The binder covers a patch of a SnoaL-like domain-containing protein where a helical surface lies beside a strand. This is a computational study: the structures and binding outcomes are predictions, and none comes from an assay.

Target sequence: MTTDSPAQTVQRLFPLLAEGNSAEAAALFADSVSFSIPHPPGIPWVPEVHSAEDMRTFFELLQTHVQAKEFDLRQVIAEGDDVVLIGRMVSQVKKTGRDIDTAFALHATVQDGLITRYHLYEDSYAVAQAYFGD

Starting binder: PSFRVKFGESGKVKALFFEMLIELNAYEEEVRRSGLSEEEVERILEEAYREAHEELEREAREIEREERRERRRR

Modelled complex:
């Protein structure tokens, strides 16, 4: 009764990440994490992730390399332990100054109040154009 | 209704946006479970989103002013 729903749990990542609190964001994850972000080869902010500690590394890499510019959450779908957030976001690549403007879906699973799955689906062509393009 | 804003560089404004978004989503779930008609649910939610957007704009502007003042003092 007093615990957040899975959808609320996942969404609590965002204010923490917005303030650069990667340690507190990672504390929302279980010890073992299923992680997937399809991406072009050579993107420096998508490490191999298996644990909450690796999630902290991922969030720190995001903060190092990208800056959020716009966020539009269009739909939250929740079923049992699973949550899918659907929207559109714009992030600037700090190295190049170019924007990644992409629709996204984030599939998370929450078990015992901790996130066990973080699977992000976004436009990898937009990522490649922003990071590698001239 | 939608709840979005273009961010400046302020992490505090971004965090406020996301905190308000979390509260709006929880409120929407509560309203949809209330037994009210769909027409009344939509009216309530449209008003809530409008008010949240106005509040965000007011608070974001104040946060950004304070951050600019702090930068000048440093």
């Amino acid at each position: 009764m007093t615990t957040d729903s899975p959808a609320q749990t996942v969404q609590r990542l965002f204010p923490l990440l917005a303030e650069g609190n990667s340690a507190e964001a990672a504390a929302l994850f279980a010890d073992s994490v299923s992680f997937s972000i399809p991406h072009p080869p050579g993107i420096p902010w998508v490490p191999e992730v298996h644990s909450a500690e690796d999630m902290r590394t991922f969030f720190e890499l995001l903060q190092t390399h990208v800056q959020a510019k716009e966020f539009d959450l269009r739909q939250v779908i929740a079923e049992g332990d699973d949550v899918v957030l659907i929207g559109r976001m714009v992030s600037q690549v700090k190295k190049t100054g170019r924007d990644i403007d992409t629709a996204f879906a984030l599939h998370a699973t929450v078990q015992d109040g901790l996130i066990t799955r973080y699977h992000l689906y976004e436009d990898s062509y937009a990522v490649a154009q922003a990071y590698f393009g001239d | 209704p939608s709840f979005r804003v273009k961010f400046g560089e302020s992490g505090k404004v971004k965090a406020l946006f996301f905190e308000m978004l979390i509260e709006l989503n929880a409120y929407e779930e509560e309203v949809r479970r209330s037994g009210l008609s769909e027409e009344e649910v939509e009216r309530i939610l449209e008003e809530a989103y409008r008010e949240a957007h106005e509040e965000l704009e007011r608070e974001a502007r104040e946060i950004e002013r304070e951050e600019r003042r702090e930068r000048r003092r440093r």

The binder's first helix lies against target Q11, R12, F14, P15, A18 and E19 and reaches F71 and L73, while its N-terminal loop follows the target strand from A68 to D72. Each variant is compared with the baseline, the best design up to that point.

## Variant 1: F18->P

Binder F18, in the first helix, packs against target F14, P15, A18 and F71. If we introduce F18->P, the prediction is much looser binding. No reliable pose emerges, probably because proline both removes the aromatic ring and disrupts the helix.

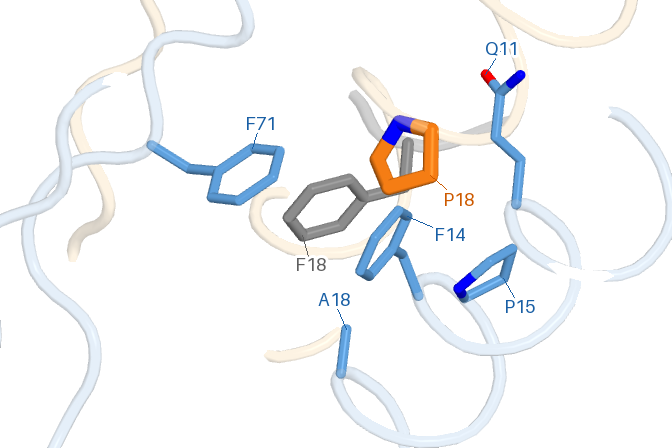
F18->P near target F14, P15, A18 and F71, with the old side chain gray, the new one orange and target residues blue. The close-ups each come from a single predicted structure, whose polar contacts are dashed; a bond that most other predictions lack is treated as absent in the text.

## Variant 2: R4->K

Binder R4, in the loop, forms a salt bridge with target D72. The R4->K mutant looks like a wash in the model, so the baseline stays. Lysine touches D72 without the bridge, and binder V5 gains a backbone hydrogen bond to target F71. Either the bridge matters little or the new bond compensates.

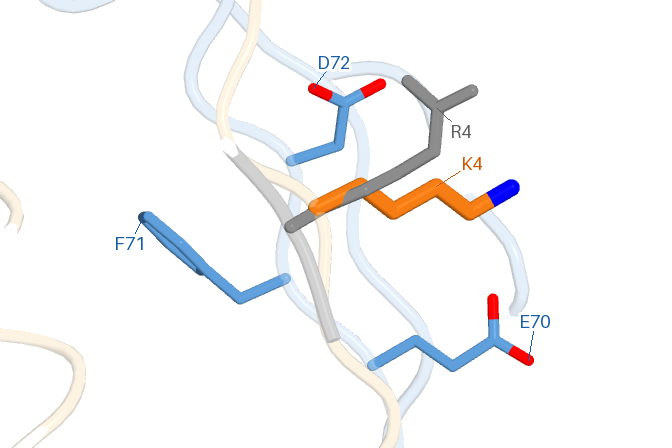
R4->K beside target E70, F71 and D72.

## Variant 3: V5->I

Binder V5, also in the loop, only grazes target K69, E70 and F71. As a result of V5->I, predicted affinity rises, and this becomes the baseline. Isoleucine grazes the same residues, so the contacts leave the gain unexplained.

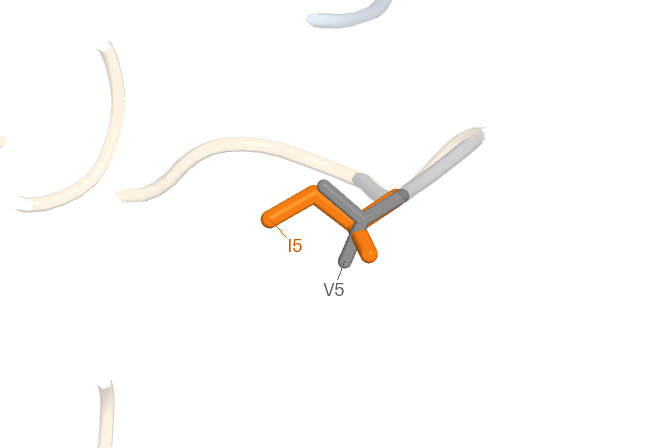
V5->I, with no target residue near enough to draw.

## Variant 4: I5->Y, F7->L, E9->G

In the loop, binder I5 brushes the strand and E9 brushes target Q67. Binder F7 packs against target A68, K69, E70 and F71, with a backbone hydrogen bond to K69. With all three mutations in place, the binder is predicted to underperform the baseline.

Y5 remains peripheral, G9 makes no lasting contact, and binder S2 gains a hydrogen bond to target D72. L7 keeps the backbone bond but misses F71, a plausible cost that cannot be separated from the other mutations.

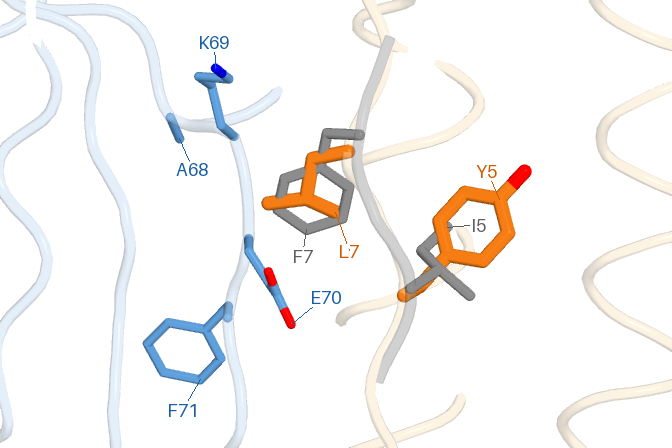
F7->L and I5->Y along target A68, K69, E70 and F71.

## Variant 5: I22->H

Binder I22, in the first helix, rests on target Q11 and P15. If we introduce I22->H, we expect far weaker binding. The model finds no dependable pose; a flat, polar ring probably fits poorly where a branched aliphatic chain sat.

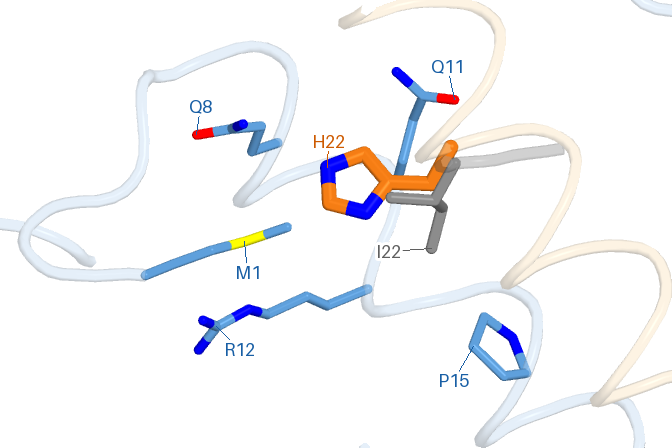
I22->H near target Q8, Q11, R12 and P15.

## Variant 6: S10->N, F18->Y, E23->P

Binder S10 in the loop and E23 in the helix make no lasting target contact, while F18 sits against target F14, P15, A18 and F71. This triple mutant looks like a step backward in the prediction.

Y18 keeps those partners, and N10 and P23 stay clear of the target. Binder I22 shifts from target P15 toward Q8 and R12, and binder S2 hydrogen-bonds to target D72. A proline distorting the helix is a likely culprit, though it is not tested alone.

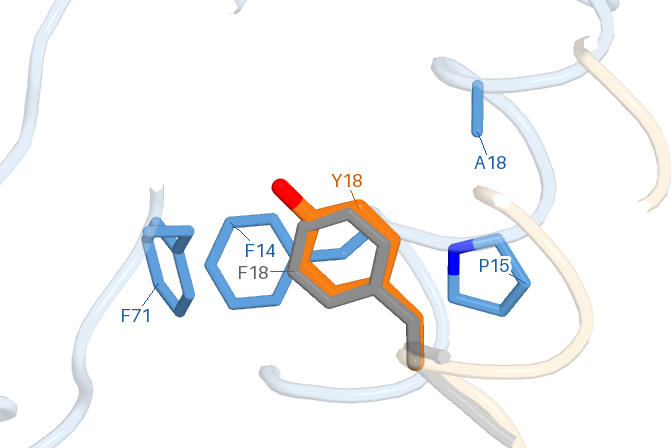
F18->Y among target F14, P15, A18 and F71.

## Variant 7: I22->V

Binder I22 spans target Q11 and P15. As a result of I22->V, computed affinity falls. Valine, one carbon shorter, reaches only Q11, suggesting that this site needs reach as well as hydrophobicity.

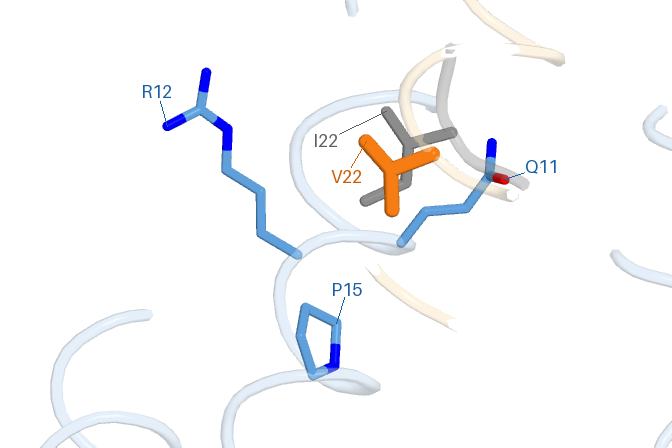
I22->V beside target Q11, R12 and P15.

## Variant 8: R4->N, E9->D, F18->Y

Binder R4 pairs with target D72 but also lies near the like-charged target R74. Binder E9 skims target Q67, and F18 meets target F14, P15, A18 and F71. With these three mutations, the binder is predicted to outperform the baseline, and all are carried forward.

N4 packs on D72, D9 has no steady partner, and Y18 retains the ring's contacts. Relief of charge repulsion or the added hydroxyl could help, but this variant cannot assign the credit.

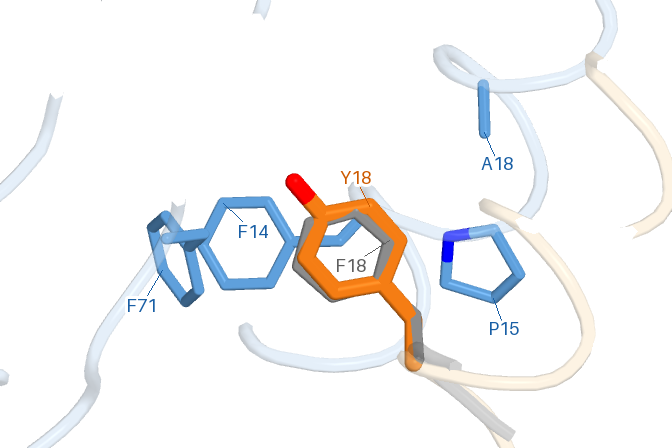
F18->Y against target F14, P15, A18 and F71.

## Variant 9: K14->V

Binder K14, early in the first helix, lightly touches target A18, Q67 and A68. If we introduce K14->V, we see tighter modelled binding, giving a new baseline. Valine packs on target A18, whose methyl group likely suits a compact nonpolar partner better than a long, charged one.

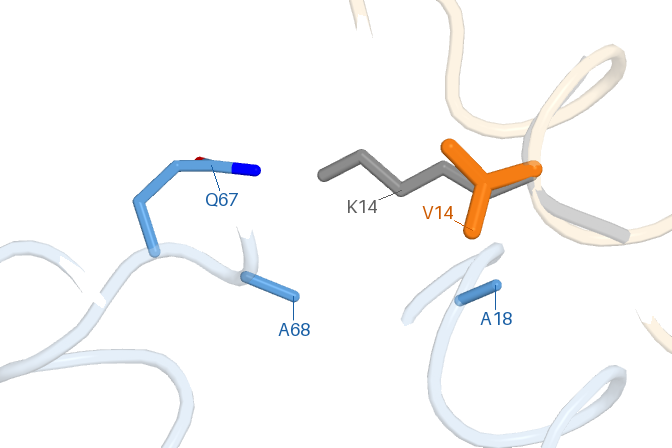
K14->V near target A18, Q67 and A68.

## Variant 10: E38->R

Binder E38, in the second helix, has no steady contact with the target. The E38->R mutant looks like a large setback in the prediction, and no credible pose is found. Interface contacts do not explain this; the charge reversal may unsettle the binder's own fold.

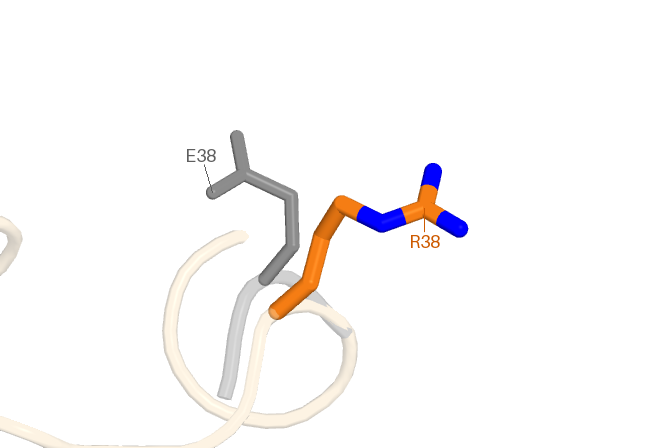
E38->R laid onto the earlier design's pose, with no target residue near enough to draw.

## Variant 11: K6->T, I22->F, E23->N

Binder K6 forms a salt bridge from the loop to target E70, I22 packs on target Q11, R12 and P15, and E23 has no regular partner. As a result of these three mutations, predicted affinity drops sharply. No reliable pose remains. The missing charge or crowding by the new ring could be responsible, and neither is isolated.

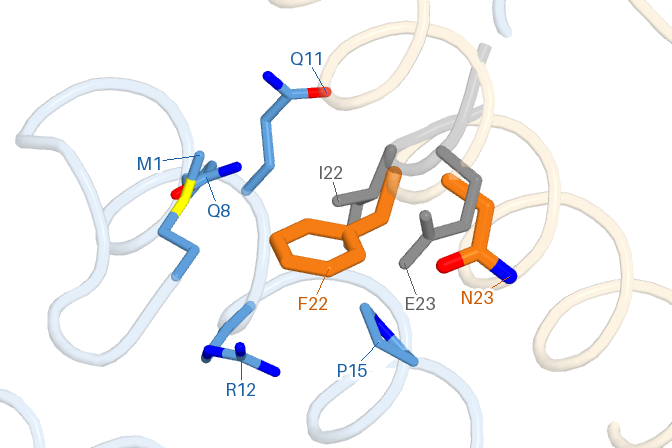
I22->F and E23->N near target Q8, Q11, R12 and P15.

## Variant 12: N25->V

Binder N25, farther along the first helix, hydrogen-bonds to target Q11. With N25->V in place, the binder is expected to beat the baseline, which it replaces. Valine packs on target Q11 and V76, although binder I22 loses target P15. Nonpolar packing appears to be worth more here than a hydrogen bond that water could also supply.

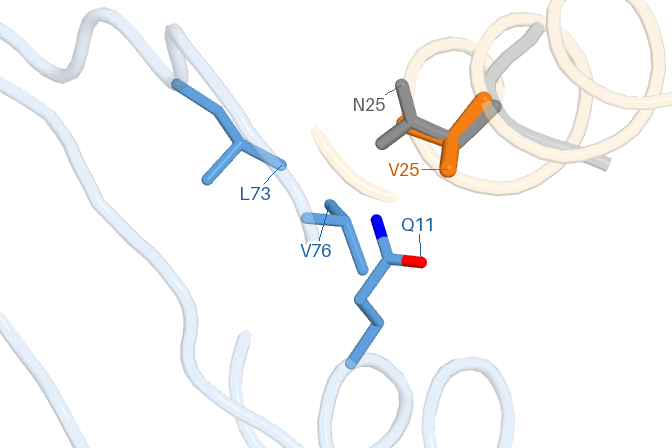
N25->V beside target Q11, L73 and V76.

## Variant 13: F7->Q

Binder F7 covers target A68 through F71 and bonds to the backbone of K69. If we introduce F7->Q, predicted binding loosens. Glutamine touches only K69, without the backbone bond. The loop makes new contacts with target K69 and E70 but loses N4's contact with target D72 and K6's salt bridge, while binder V25 leaves target Q11. The ring probably holds the loop in register.

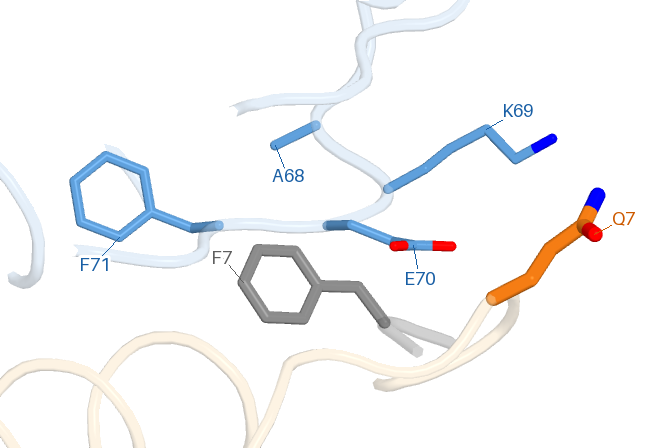
F7->Q along target A68, K69, E70 and F71.

## Variant 14: F17->K

Binder F17, in the first helix, packs against target F71. In the model, the F17->K mutant looks like a major step backward. Lysine finds no stable contact, and binder L21 also loses F71. Binder I5 gains packing and a backbone bond there, and I22 reaches target Q8, but these apparently cannot replace the helix's hydrophobic cover over F71.

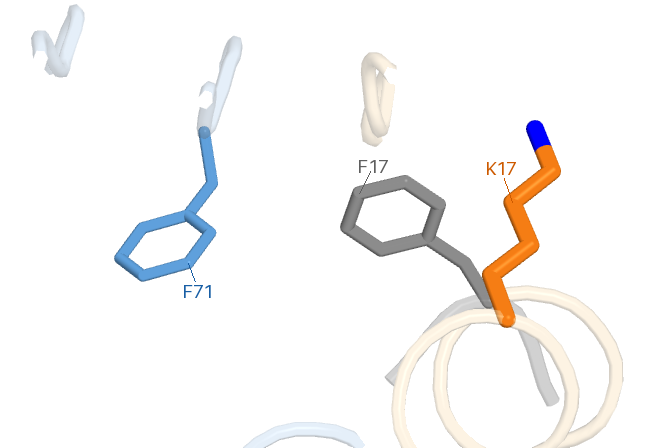
F17->K beside target F71.

## Variant 15: Y18->F

Binder Y18 contacts target F14, P15, A18 and F71. As a result of Y18->F, much of the computed affinity is lost. Phenylalanine misses target A18, and binder K6 touches target E70 without its salt bridge. This isolated reversal supports tyrosine in the current design. Its hydroxyl may help seat the ring, though no hydrogen bond to the target is seen.

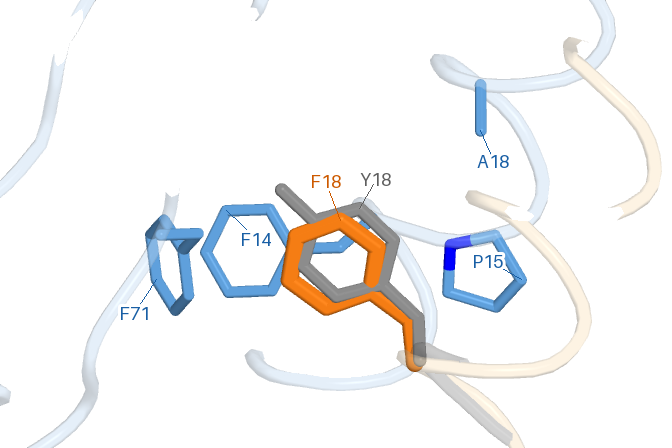
Y18->F among target F14, P15, A18 and F71.

## Variant 16: I5->N

Binder I5 makes only glancing contact with target K69 and E70. With I5->N in place, the binder is predicted to fall short of the baseline. Asparagine gains a backbone hydrogen bond to target F71, but binder K6's salt bridge disappears. Isoleucine may work indirectly, by favoring a useful loop shape.

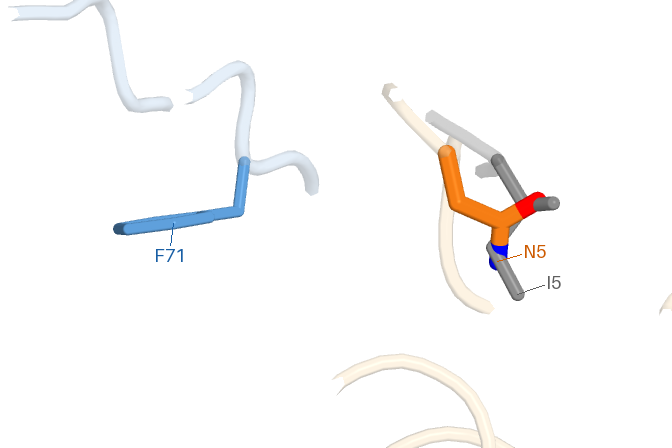
I5->N beside target F71.

## Variant 17: F7->A

Binder F7 lies across target A68, K69, E70 and F71. If we introduce F7->A, we expect much looser binding. Alanine keeps no steady contact, even through its backbone, and binder K6's salt bridge goes too. Together with the glutamine result, this suggests that a large hydrophobic side chain anchors the loop.

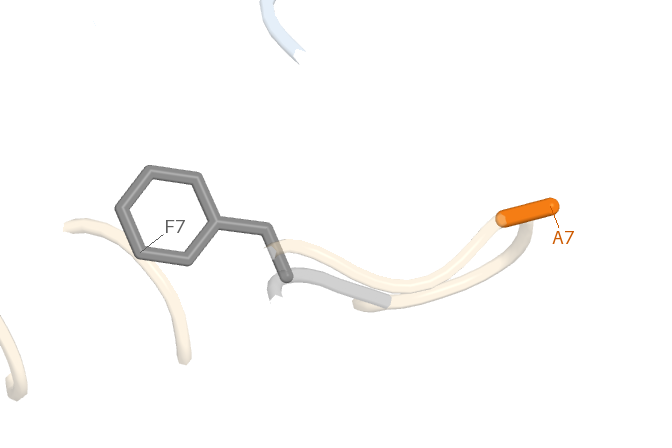
F7->A with the old binder laid onto the new pose and no target residue near enough to draw.

## Variant 18: G11->F

Binder G11, at the start of the first helix, just brushes target A18 and E19. The G11->F mutant looks far worse in the prediction. The ring packs on target E19, while binder K6 loses its salt bridge. There may be too little room for it, or the backbone may need glycine's flexibility.

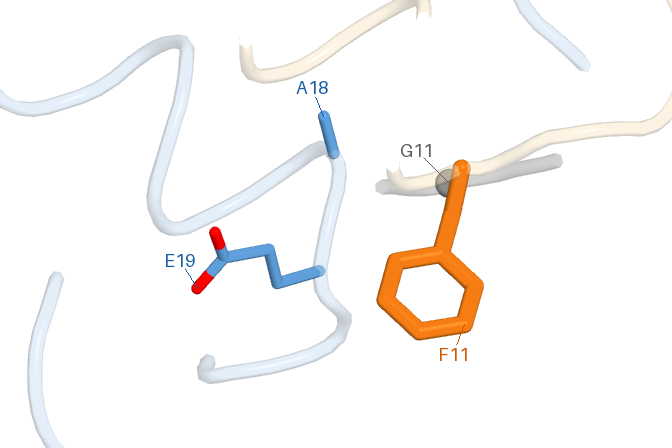
G11->F near target A18 and E19.

## Variant 19: Y18->I

Binder Y18 fills the space among target F14, P15, A18 and F71. As a result of Y18->I, predicted affinity falls steeply. No convincing pose is found, suggesting that hydrophobicity alone cannot replace a broad aromatic ring.

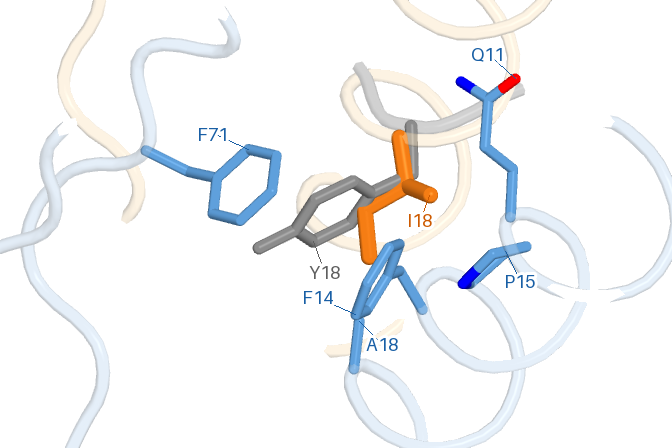
Y18->I laid onto the earlier design's pose, near target F14, P15, A18 and F71.

## What the target wants

The best design is variant 12, which carries R4->N, V5->I, E9->D, K14->V, F18->Y and N25->V. It has a confidently modelled interface and is predicted to bind far better than the starting design.

Final binder: PSFNIKFGDSGKVVALFYEMLIELVAYEEEVRRSGLSEEEVERILEEAYREAHEELEREAREIEREERRERRRR

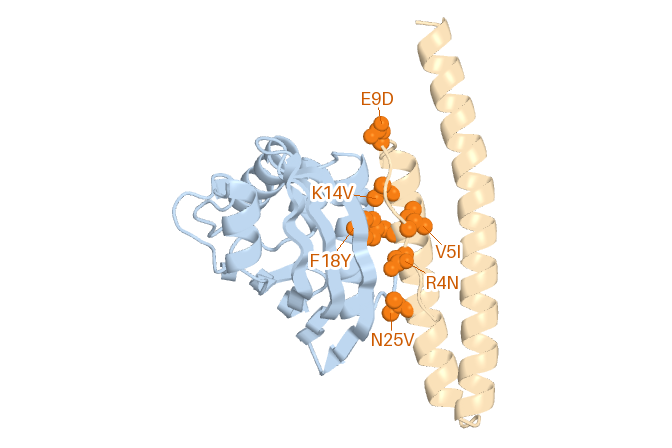
The final complex, with the target pale blue, the binder pale orange and the side chains that differ from the start as orange spheres.

The predictions favor an aromatic core around target F71, made of binder F7 on the strand, F17 alongside, and Y18 reaching target F14, P15 and A18. Around it they favor aliphatic side chains: binder V14 against target A18, I22 against target Q11 and R12, and V25 against target Q11 and V76. In the loop they prefer isoleucine at position 5. Binder K6's salt bridge to target E70 disappears in several weaker variants but is never tested alone, whereas the bridge to target D72 appears dispensable.

The predictions disfavor small or polar replacements for the aromatic residues, proline within the first helix, a shorter side chain or a ring at binder position 22, bulk at binder G11, and charge reversal at binder E38, even though that residue makes no steady contact with the target.